# Reading an acidic helix: a nanobody against a helix-turn-helix protein

The most distinctive feature of this site is one glutamate on a target helix, which several binder side chains reach at once. The target is a DNA-binding helix-turn-helix protein from Eubacteriales, and the binder is a nanobody (VHH). Each effect on binding described here is a computational call, based on how a structure prediction model scored the interface; the structures are modelled too, and nothing has been measured.

Target sequence: MTPKTFGKQLLEIRTTLGLSQTEVAEAAEVSQSYVCQLEQDKFVPSITVVLRLAKALRVPVERLLPTEPELKKRRCAS

Starting binder sequence: QVQLVESGGGLVQAEGSLRLSCLVSGDISDYVLLGWYRQAPGKQREFVARIYGNGRISYADSVRGRFTISKDNSKKTLYLQMGSLQPEDTAVYYCRLTLFESYWGQGTQVTVSS

Predicted starting complex, target first:
Amino acid sequence: MTPKTFGKQLLEIRTTLGLSQTEVAEAAEVSQSYVCQLEQDKFVPSITVVLRLAKALRVPVERLLPTEPELKKRRCAS
Amino acid sequence: QVQLVESGGGLVQAEGSLRLSCLVSGDISDYVLLGWYRQAPGKQREFVARIYGNGRISYADSVRGRFTISKDNSKKTLYLQMGSLQPEDTAVYYCRLTLFESYWGQGTQVTVSS
């Protein structure tokens, strides 16, 4: 099993559905460049964006969550 | 298995109109994408119009204002109303449905004579 980030999960779902980045972006009401950046793991999206993507692509939210910890995750300091 | 059957193509004079239909063997009230695409001889398939599950509609710039996409859930049919047709609109037109994957119809030929 290969570790997967949010971007890799999104890419896999999009290609399985046969959708372009533009089609995903329009379905989820974000820009195409934002989808591109998400798939390149440039940042972690807000929970609101994750929920919109899950609804738009008709997948459970769990399918978009990373299966392994991301290398650049920040710890919450107390 | 979802099946899509296009109809309504044919030969039409320039400036004429056609209405394409796409009958879907499954429910079309809940989907990721419904759309129309076309492929002219020697060219790649290109986007024409699509409806997303949230109701958003998008058109290619080349058809905006001339073509209208719509659907009827009770008839399980997707439509493309094509007006002001030009010879460059000549192509095989395909309908598409995305649910768990993308499904395509077999295509219907539209030929616009000058």
């Amino acid at each position: 099993m290969t570790p997967k980030t949010f971007g890799k999960q999104l890419l896999e779902i999009r290609t399985t559905l046969g959708l372009s980045q533009t089609e995903v972006a329009e379905a989820a009401e974000v820009s195409q460049s934002y989808v591109c950046q998400l798939e390149q793991d440039k940042f972690v999206p807000s929970i609101t964006v994750v929920l919109r993507l899950a609804k738009a692509l008709r997948v459970p939210v769990e399918r978009l969550l990373p299966t392994e910890p991301e290398l650049k995750k920040r710890r919450c300091a107390s | 298995q979802v099946q899509l059957v296009e109809s309504g193509g044919g030969l039409v004079q320039a400036e004429g109109s056609l209405r394409l239909s796409c009958l879907v063997s499954g429910d079309i009230s809940d989907y990721v994408l419904l759309g129309w695409y076309r492929q002219a001889p020697g060219k790649q398939r290109e986007f024409v119009a699509r409806i997303y599950g949230n109701g958003r509609i998008s058109y290619a710039d080349s058809v905006r204002g001339r073509f209208t996409i719509s659907k009827d859930n009770s008839k399980k049919t997707l439509y493309l109303q094509m007006g002001s047709l030009q010879p460059e609109d000549t192509a095989v037109y395909y309908c598409r449905l995305t649910l768990f994957e993308s499904y395509w119809g077999q295509g219907t030929q539209v030929t616009v004579s000058s």

Numbering runs sequentially along each chain, so binder numbers may differ from standard antibody schemes.

The central glutamate is the target's E23. In the starting model, binder R50 and R96 form salt bridges with it, Y37 hydrogen-bonds to it, and L33 and Y52 lie against it. Target E26, on the same helix, adds more negative charge. Around them are a nonpolar patch (L17, L19, L57), the positive R58, and E29. The starting design is the first running best.

## D30E

Q: D30 sits in CDR1 of the binder. What does D30E do to the starting design?

A: It is expected to bind about as well as the running best, which stays unchanged. D30 rests against the target's R58 and forms a salt bridge with it, and E30 does the same. Both side chains are negative, which probably explains the tie.

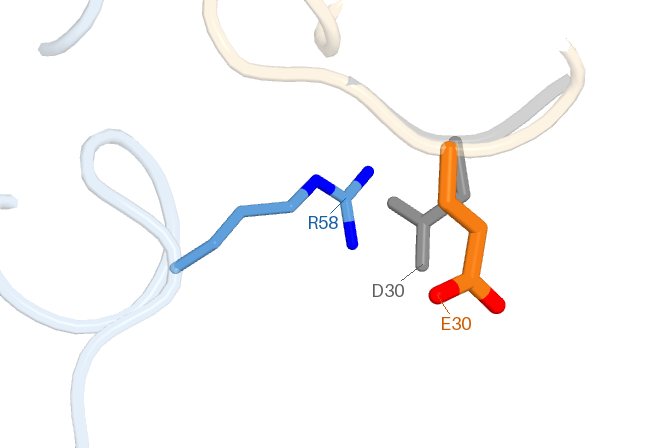
D30E beside the target's R58, with the old side chain gray, the new one orange and the target blue. The close-ups each come from a single predicted structure, whose polar contacts are dashed; the description keeps to bonds found in a majority of the models.

## Y52F + S102Y

Q: Y52 is in CDR2 and S102 in CDR3. What happens when both become larger or less polar, as Y52F + S102Y?

A: The design is expected to be a much weaker binder, so neither mutation is kept. Y52 lies over the target's E23, E26 and A27 and hydrogen-bonds to E26; S102 bonds to L17 through both its backbone and its side chain. The model finds no reliable placement for the variant. Phenylalanine lacks tyrosine's hydroxyl and Y102 is far bulkier than serine, so either could be at fault.

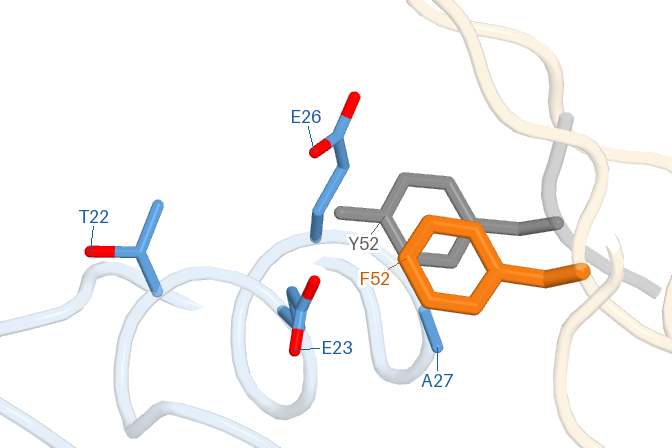
Y52F with the target's T22, E23, E26 and A27.

## R96H

Q: R96 is in CDR3. How does the running best respond to R96H alone?

A: This is predicted to be a much weaker binder, and R96 stays. The arginine forms a salt bridge with the target's E23, while its side chain also hydrogen-bonds to the backbone of G18. With H96 the binding mode is no longer predicted with confidence. Histidine is shorter and mostly uncharged at neutral pH, so it is likely a poor stand-in beside a glutamate.

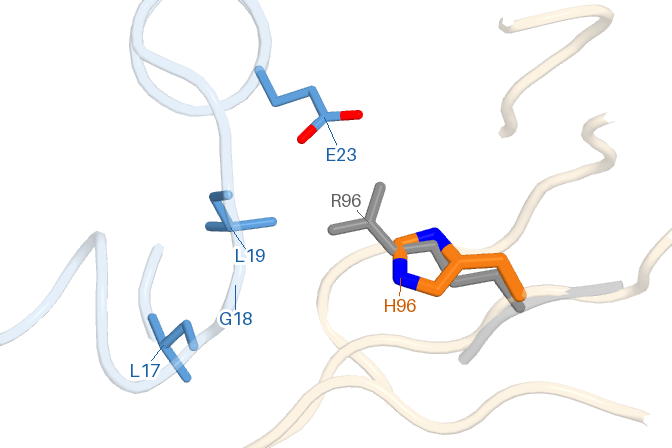
R96H, laid onto the earlier design's pose, with the target's L17, G18, L19 and E23.

## N54Y

Q: N54 is in CDR2. What does the single mutation N54Y do?

A: A much weaker binder is expected, and N54 is retained. Its side chain hydrogen-bonds to the backbone of the target's A27 and to E29. The model cannot place the Y54 variant dependably. Tyrosine is much larger and has no amide group, which probably costs it these bonds.

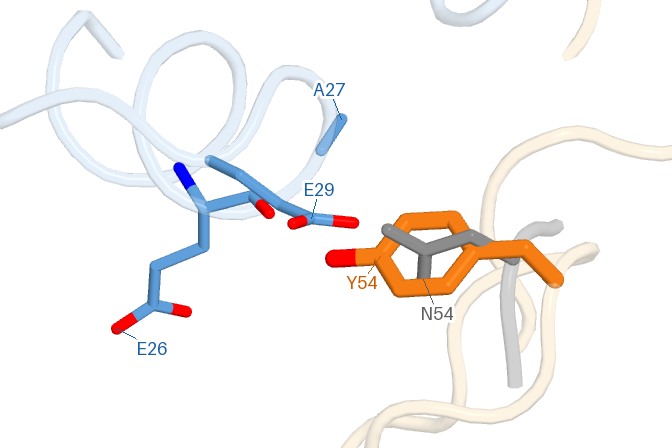
N54Y, laid onto the earlier design's pose, with the target's E26, A27 and E29.

## Y31K + Y52L

Q: Y31 is in CDR1 and Y52 in CDR2. What if both tyrosines go, as Y31K + Y52L?

A: The prediction is again a much weaker binder, and the running best stands. Y31 only grazes the target's R58, whereas Y52 covers E23, E26 and A27 and bonds to E26. No trustworthy pose emerges. Leucine has neither ring nor hydroxyl, and K31 would bring positive charge near R58; the pair cannot be separated.

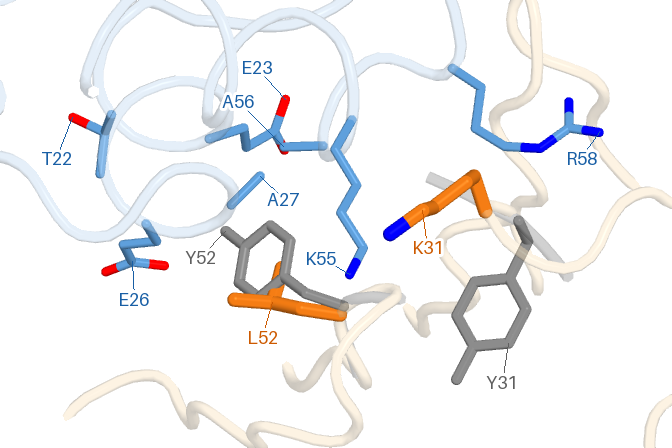
Y31K and Y52L, laid onto the earlier design's pose, with the target's T22, E23, E26, A27, K55, A56 and R58.

## Y52R + S102D

Q: Now CDR2 gains a positive charge and CDR3 a negative one, as Y52R + S102D. Does the charge help?

A: No: the design is expected to be a much weaker binder, and both mutations are dropped. The contacts at stake are Y52's with the target's E23, E26 and A27, and S102's hydrogen bonds to L17. The model does not commit to a pose. Arginine's charge should suit the glutamates, so charge alone does not seem to replace tyrosine, though S102D may be to blame instead.

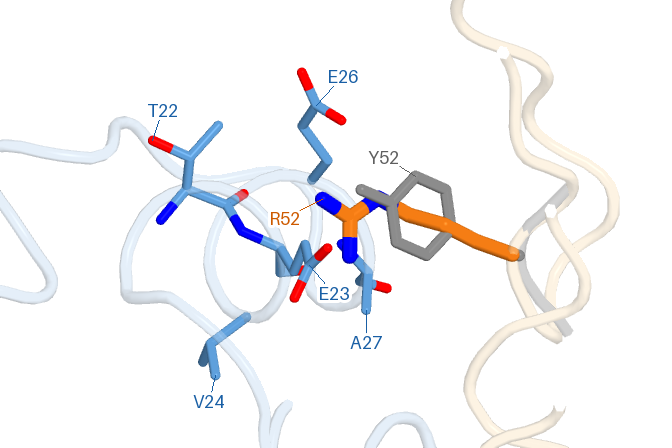
Y52R, laid onto the earlier design's pose, with the target's T22, E23, V24, E26 and A27.

## S58K + E101Q

Q: S58 is in CDR2 and E101 in CDR3. What does S58K + E101Q do?

A: It is expected to be a stronger binder, and both mutations carry forward in a new running best. S58 makes only slight contact with the target's E26, while K58 lies firmly against it. Q101 keeps E101's light touch on T16 and L17, and the backbone of binder Y31 gains a hydrogen bond to R58. Lysine's positive charge beside E26 is a likely contributor, but the two mutations are untested apart.

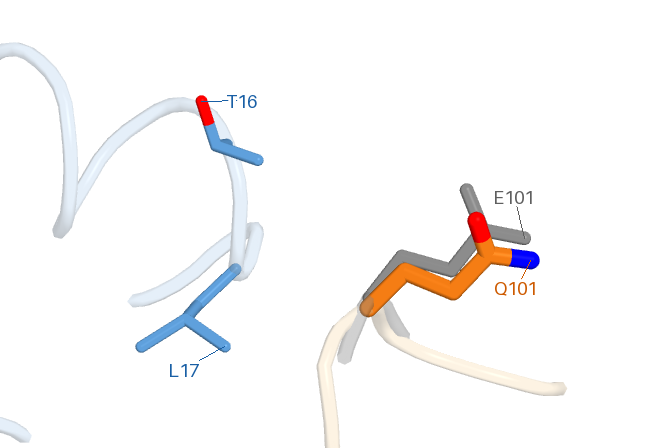
E101Q with the target's T16 and L17.

## T98V + S102T

Q: Both positions are in CDR3. How does T98V + S102T compare with the new running best?

A: A stronger binder is predicted, and both mutations join the running best. V98 covers the target's L17 and L19 just as T98 did, and T102 keeps both of S102's hydrogen bonds to L17. The contact pattern is unchanged, so it explains little; valine's less polar side chain may suit the two leucines better.

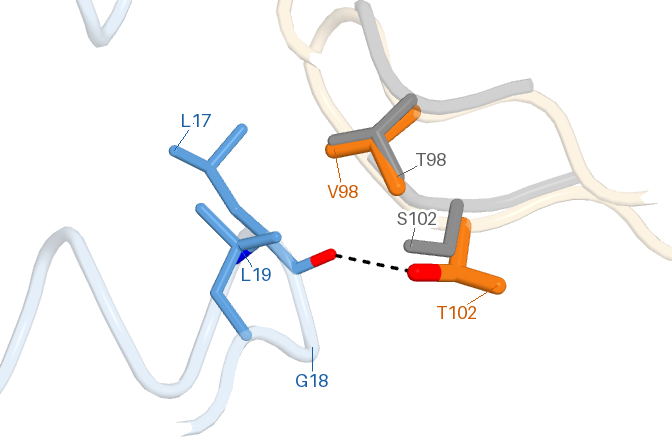
T98V and S102T with the target's L17, G18 and L19.

## N54D + L99V

Q: N54 is in CDR2 and L99 in CDR3. What follows from N54D + L99V?

A: The design is expected to be a much weaker binder, and the running best is unchanged. N54 hydrogen-bonds to the target's E29, but D54 puts a second negative charge near it. L99 rests on R58, while the smaller V99 merely brushes L17. Binder R56 gains a hydrogen bond to the backbone of A27, evidently not enough to compensate. Charge repulsion at E29 is a plausible cause, with the lost R58 contact another.

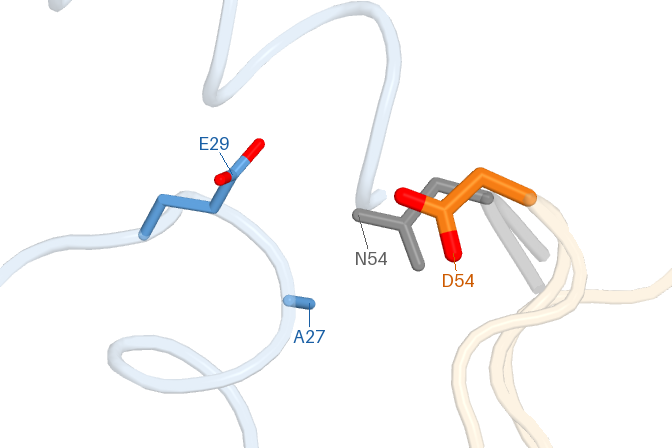
N54D with the target's A27 and E29.

## V32T + Y52W

Q: V32 is in CDR1, and Y52 is the CDR2 tyrosine again. What does V32T + Y52W do?

A: It is predicted to be a much weaker binder, and is not adopted. V32 sits against the target's L57 and R58; Y52 covers E23, E26 and A27 and bonds to E26. The variant's pose is left unresolved. Tryptophan keeps an aromatic side chain but is larger and lacks the hydroxyl, while threonine is more polar than valine; either may matter.

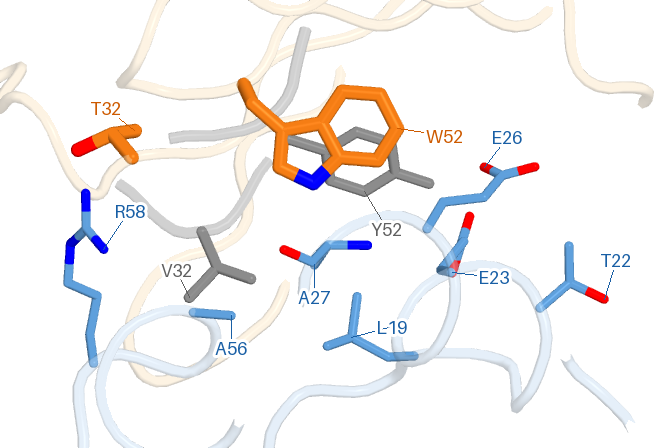
V32T and Y52W, laid onto the earlier design's pose, with the target's L19, T22, E23, E26, A27, A56 and R58.

## F100G

Q: F100 is in CDR3. What happens when F100G removes its whole side chain?

A: This is expected to be a stronger binder, and G100 enters the running best. F100 has only marginal contact with the target's T16 and L17, and G100 has the same. The contacts therefore do not explain the gain; they show only that the aromatic ring was doing little here.

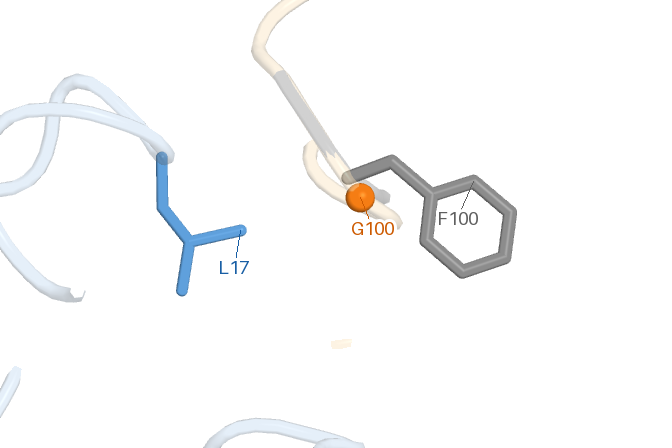
F100G with the target's L17.

## V32T + T102V

Q: V32 is in CDR1 and T102 in CDR3. What if the two swap character, as V32T + T102V?

A: A much weaker binder is expected, and both residues stay as they were. V32 lies on the target's L57 and R58, and T102 hydrogen-bonds to L17 through backbone and side chain. The model reaches no clear pose. V102 has no hydroxyl, so its side chain cannot make that bond, and T32 is more polar beside L57; the blame cannot be divided.

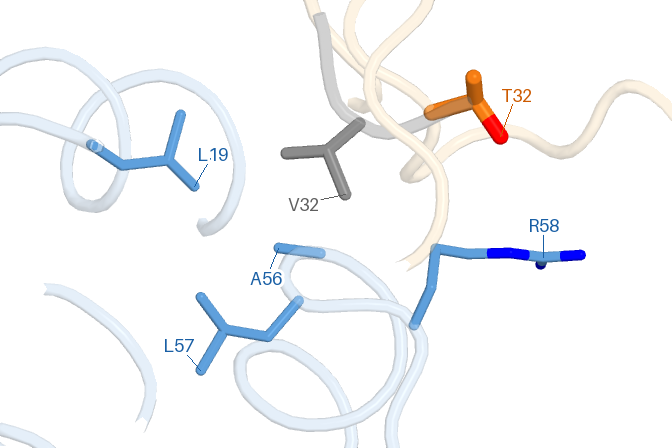
V32T with the target's L19, A56, L57 and R58.

## V32I + V98M

Q: Both valines, in CDR1 and CDR3, become larger but stay nonpolar. What does V32I + V98M do?

A: The design is predicted to be a much weaker binder, and the valines remain. V32 meets the target's L57 and R58, and V98 meets L17 and L19. The new arrangement is not confidently predicted. Polarity hardly changes, so added size is the likelier problem, at one position or both.

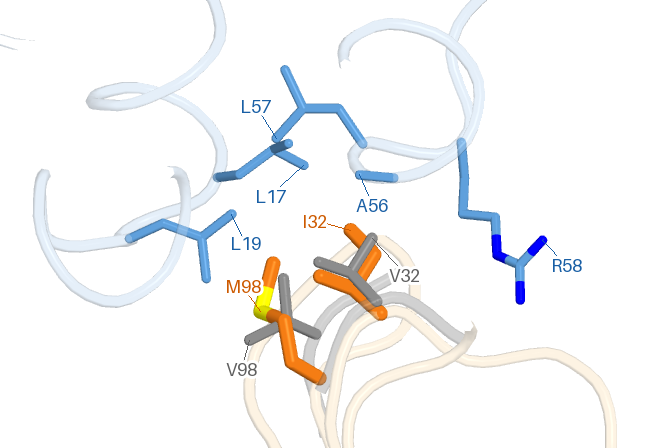
V32I and V98M with the target's L17, L19, A56, L57 and R58.

## L33T + V98R

Q: L33 is in CDR1 and V98 in CDR3. How does L33T + V98R fare?

A: It is expected to be a much weaker binder, and is set aside. L33 lies against the target's E23, and V98 against L17 and L19. The model offers no firm placement. Arginine brings charge to a leucine patch, a probable handicap, but the smaller, more polar T33 could contribute as well.

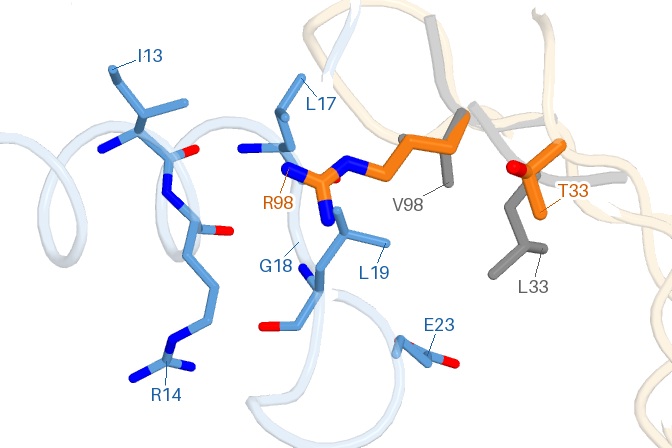
L33T and V98R, laid onto the earlier design's pose, with the target's I13, R14, L17, G18, L19 and E23.

## L33N + G53W

Q: L33 is in CDR1 and G53 in CDR2. What does L33N + G53W do?

A: A much weaker binder is predicted, so the running best holds. L33 contacts the target's E23, and G53 comes only lightly against R58. The variant's pose stays uncertain. N33 is polar where leucine is not, and W53 adds great bulk; neither effect is isolated.

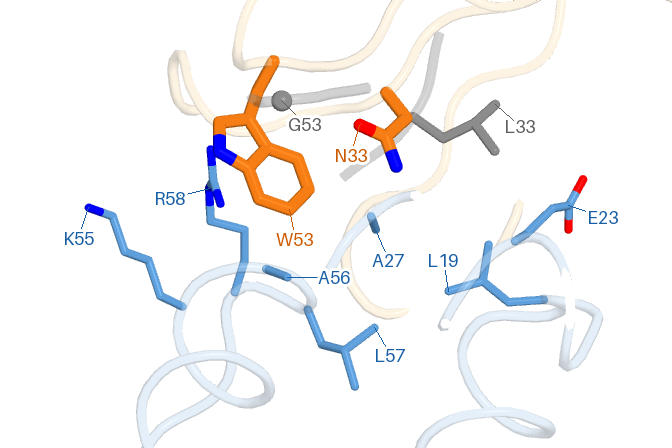
L33N and G53W, laid onto the earlier design's pose, with the target's L19, E23, A27, K55, A56, L57 and R58.

## Y31D

Q: Y31 is in CDR1. What does Y31D do on its own?

A: It is expected to be a much weaker binder, and Y31 stays. The backbone of Y31 hydrogen-bonds to the target's R58, but the model cannot settle how the D31 variant sits. A negative charge near R58 might be expected to help, so the known contacts do not explain this loss.

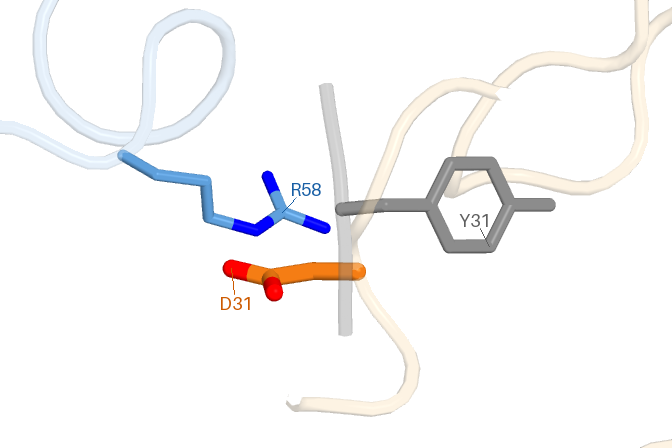
Y31D, laid onto the earlier design's pose, with the target's R58.

## V32I + R96G

Q: V32 is in CDR1 and R96 in CDR3. What comes of V32I + R96G?

A: The design is predicted to be a much weaker binder, and neither mutation is kept. I32 holds the target's L57 and R58 and also reaches L17. G96, however, has no lasting contact, so the salt bridge to E23 and the bond to the backbone of G18 are gone; T102 also loses its backbone-to-backbone bond with L17. Losing arginine's charge is the likelier cause, though V32I is not cleared.

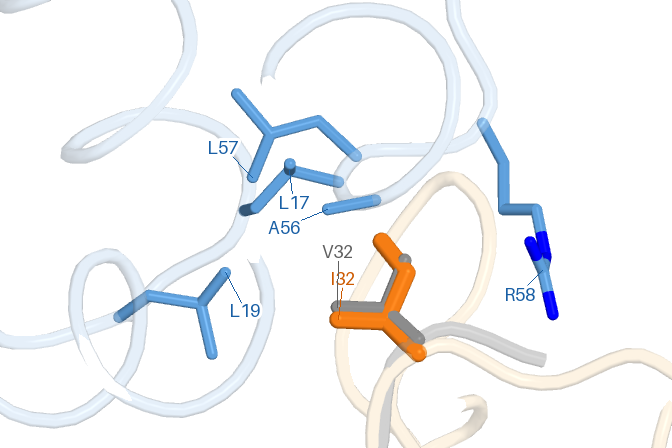
V32I with the target's L17, L19, A56, L57 and R58.

## The final design

The overall best is the running best carrying S58K, E101Q, T98V, S102T and F100G. It is expected to be a much stronger binder than the starting design, with a confidently predicted interface.

Final binder sequence: QVQLVESGGGLVQAEGSLRLSCLVSGDISDYVLLGWYRQAPGKQREFVARIYGNGRIKYADSVRGRFTISKDNSKKTLYLQMGSLQPEDTAVYYCRLVLGQTYWGQGTQVTVSS

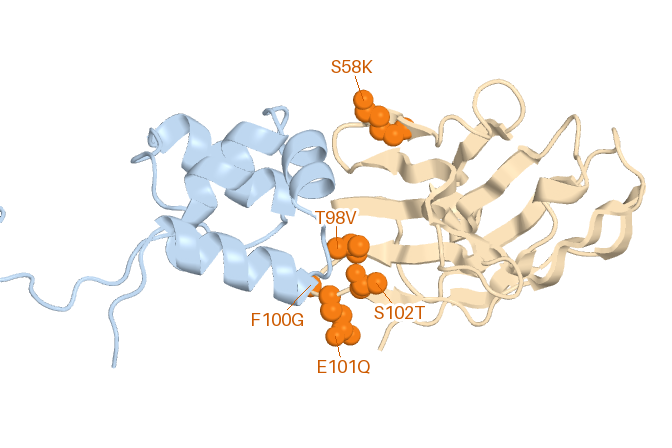
The whole final complex, with the target pale blue, the binder pale orange and the side chains that differ from the start as orange spheres.

## What this target wants from a binder

The predictions favor positive charge facing the target's E23 and E26. R96 is the best-supported case: histidine alone is much weaker, and glycine fares no better in a pair. R50 also bridges both glutamates, though it is never varied. K58 fits the pattern, but its gain is shared with E101Q.

Position 52 seems to want tyrosine, with both its ring and its hydroxyl. Phenylalanine, leucine, arginine and tryptophan all come out much weaker, though always alongside another mutation. At 54, asparagine suits A27 and E29; tyrosine alone is much weaker, and aspartate does poorly in a pair.

Facing L17, L19 and L57, compact nonpolar side chains look best: valine at 32 and 98. Larger or more polar replacements there do badly, but only in pairs. L33 likewise looks worth keeping. At 102, a small side chain with a hydroxyl, serine or threonine, keeps the bonds to L17.

Near R58, aspartate and glutamate serve equally at 30, yet Y31 should not become aspartate, for reasons the contacts leave open. At 100, glycine is favored over phenylalanine, again without a clear cause.

What to avoid, then, is losing the arginine at 96, adding negative charge near E29, and putting bulk or charge against the leucine patch. The first is the firmest of these; the other two rest on paired mutations.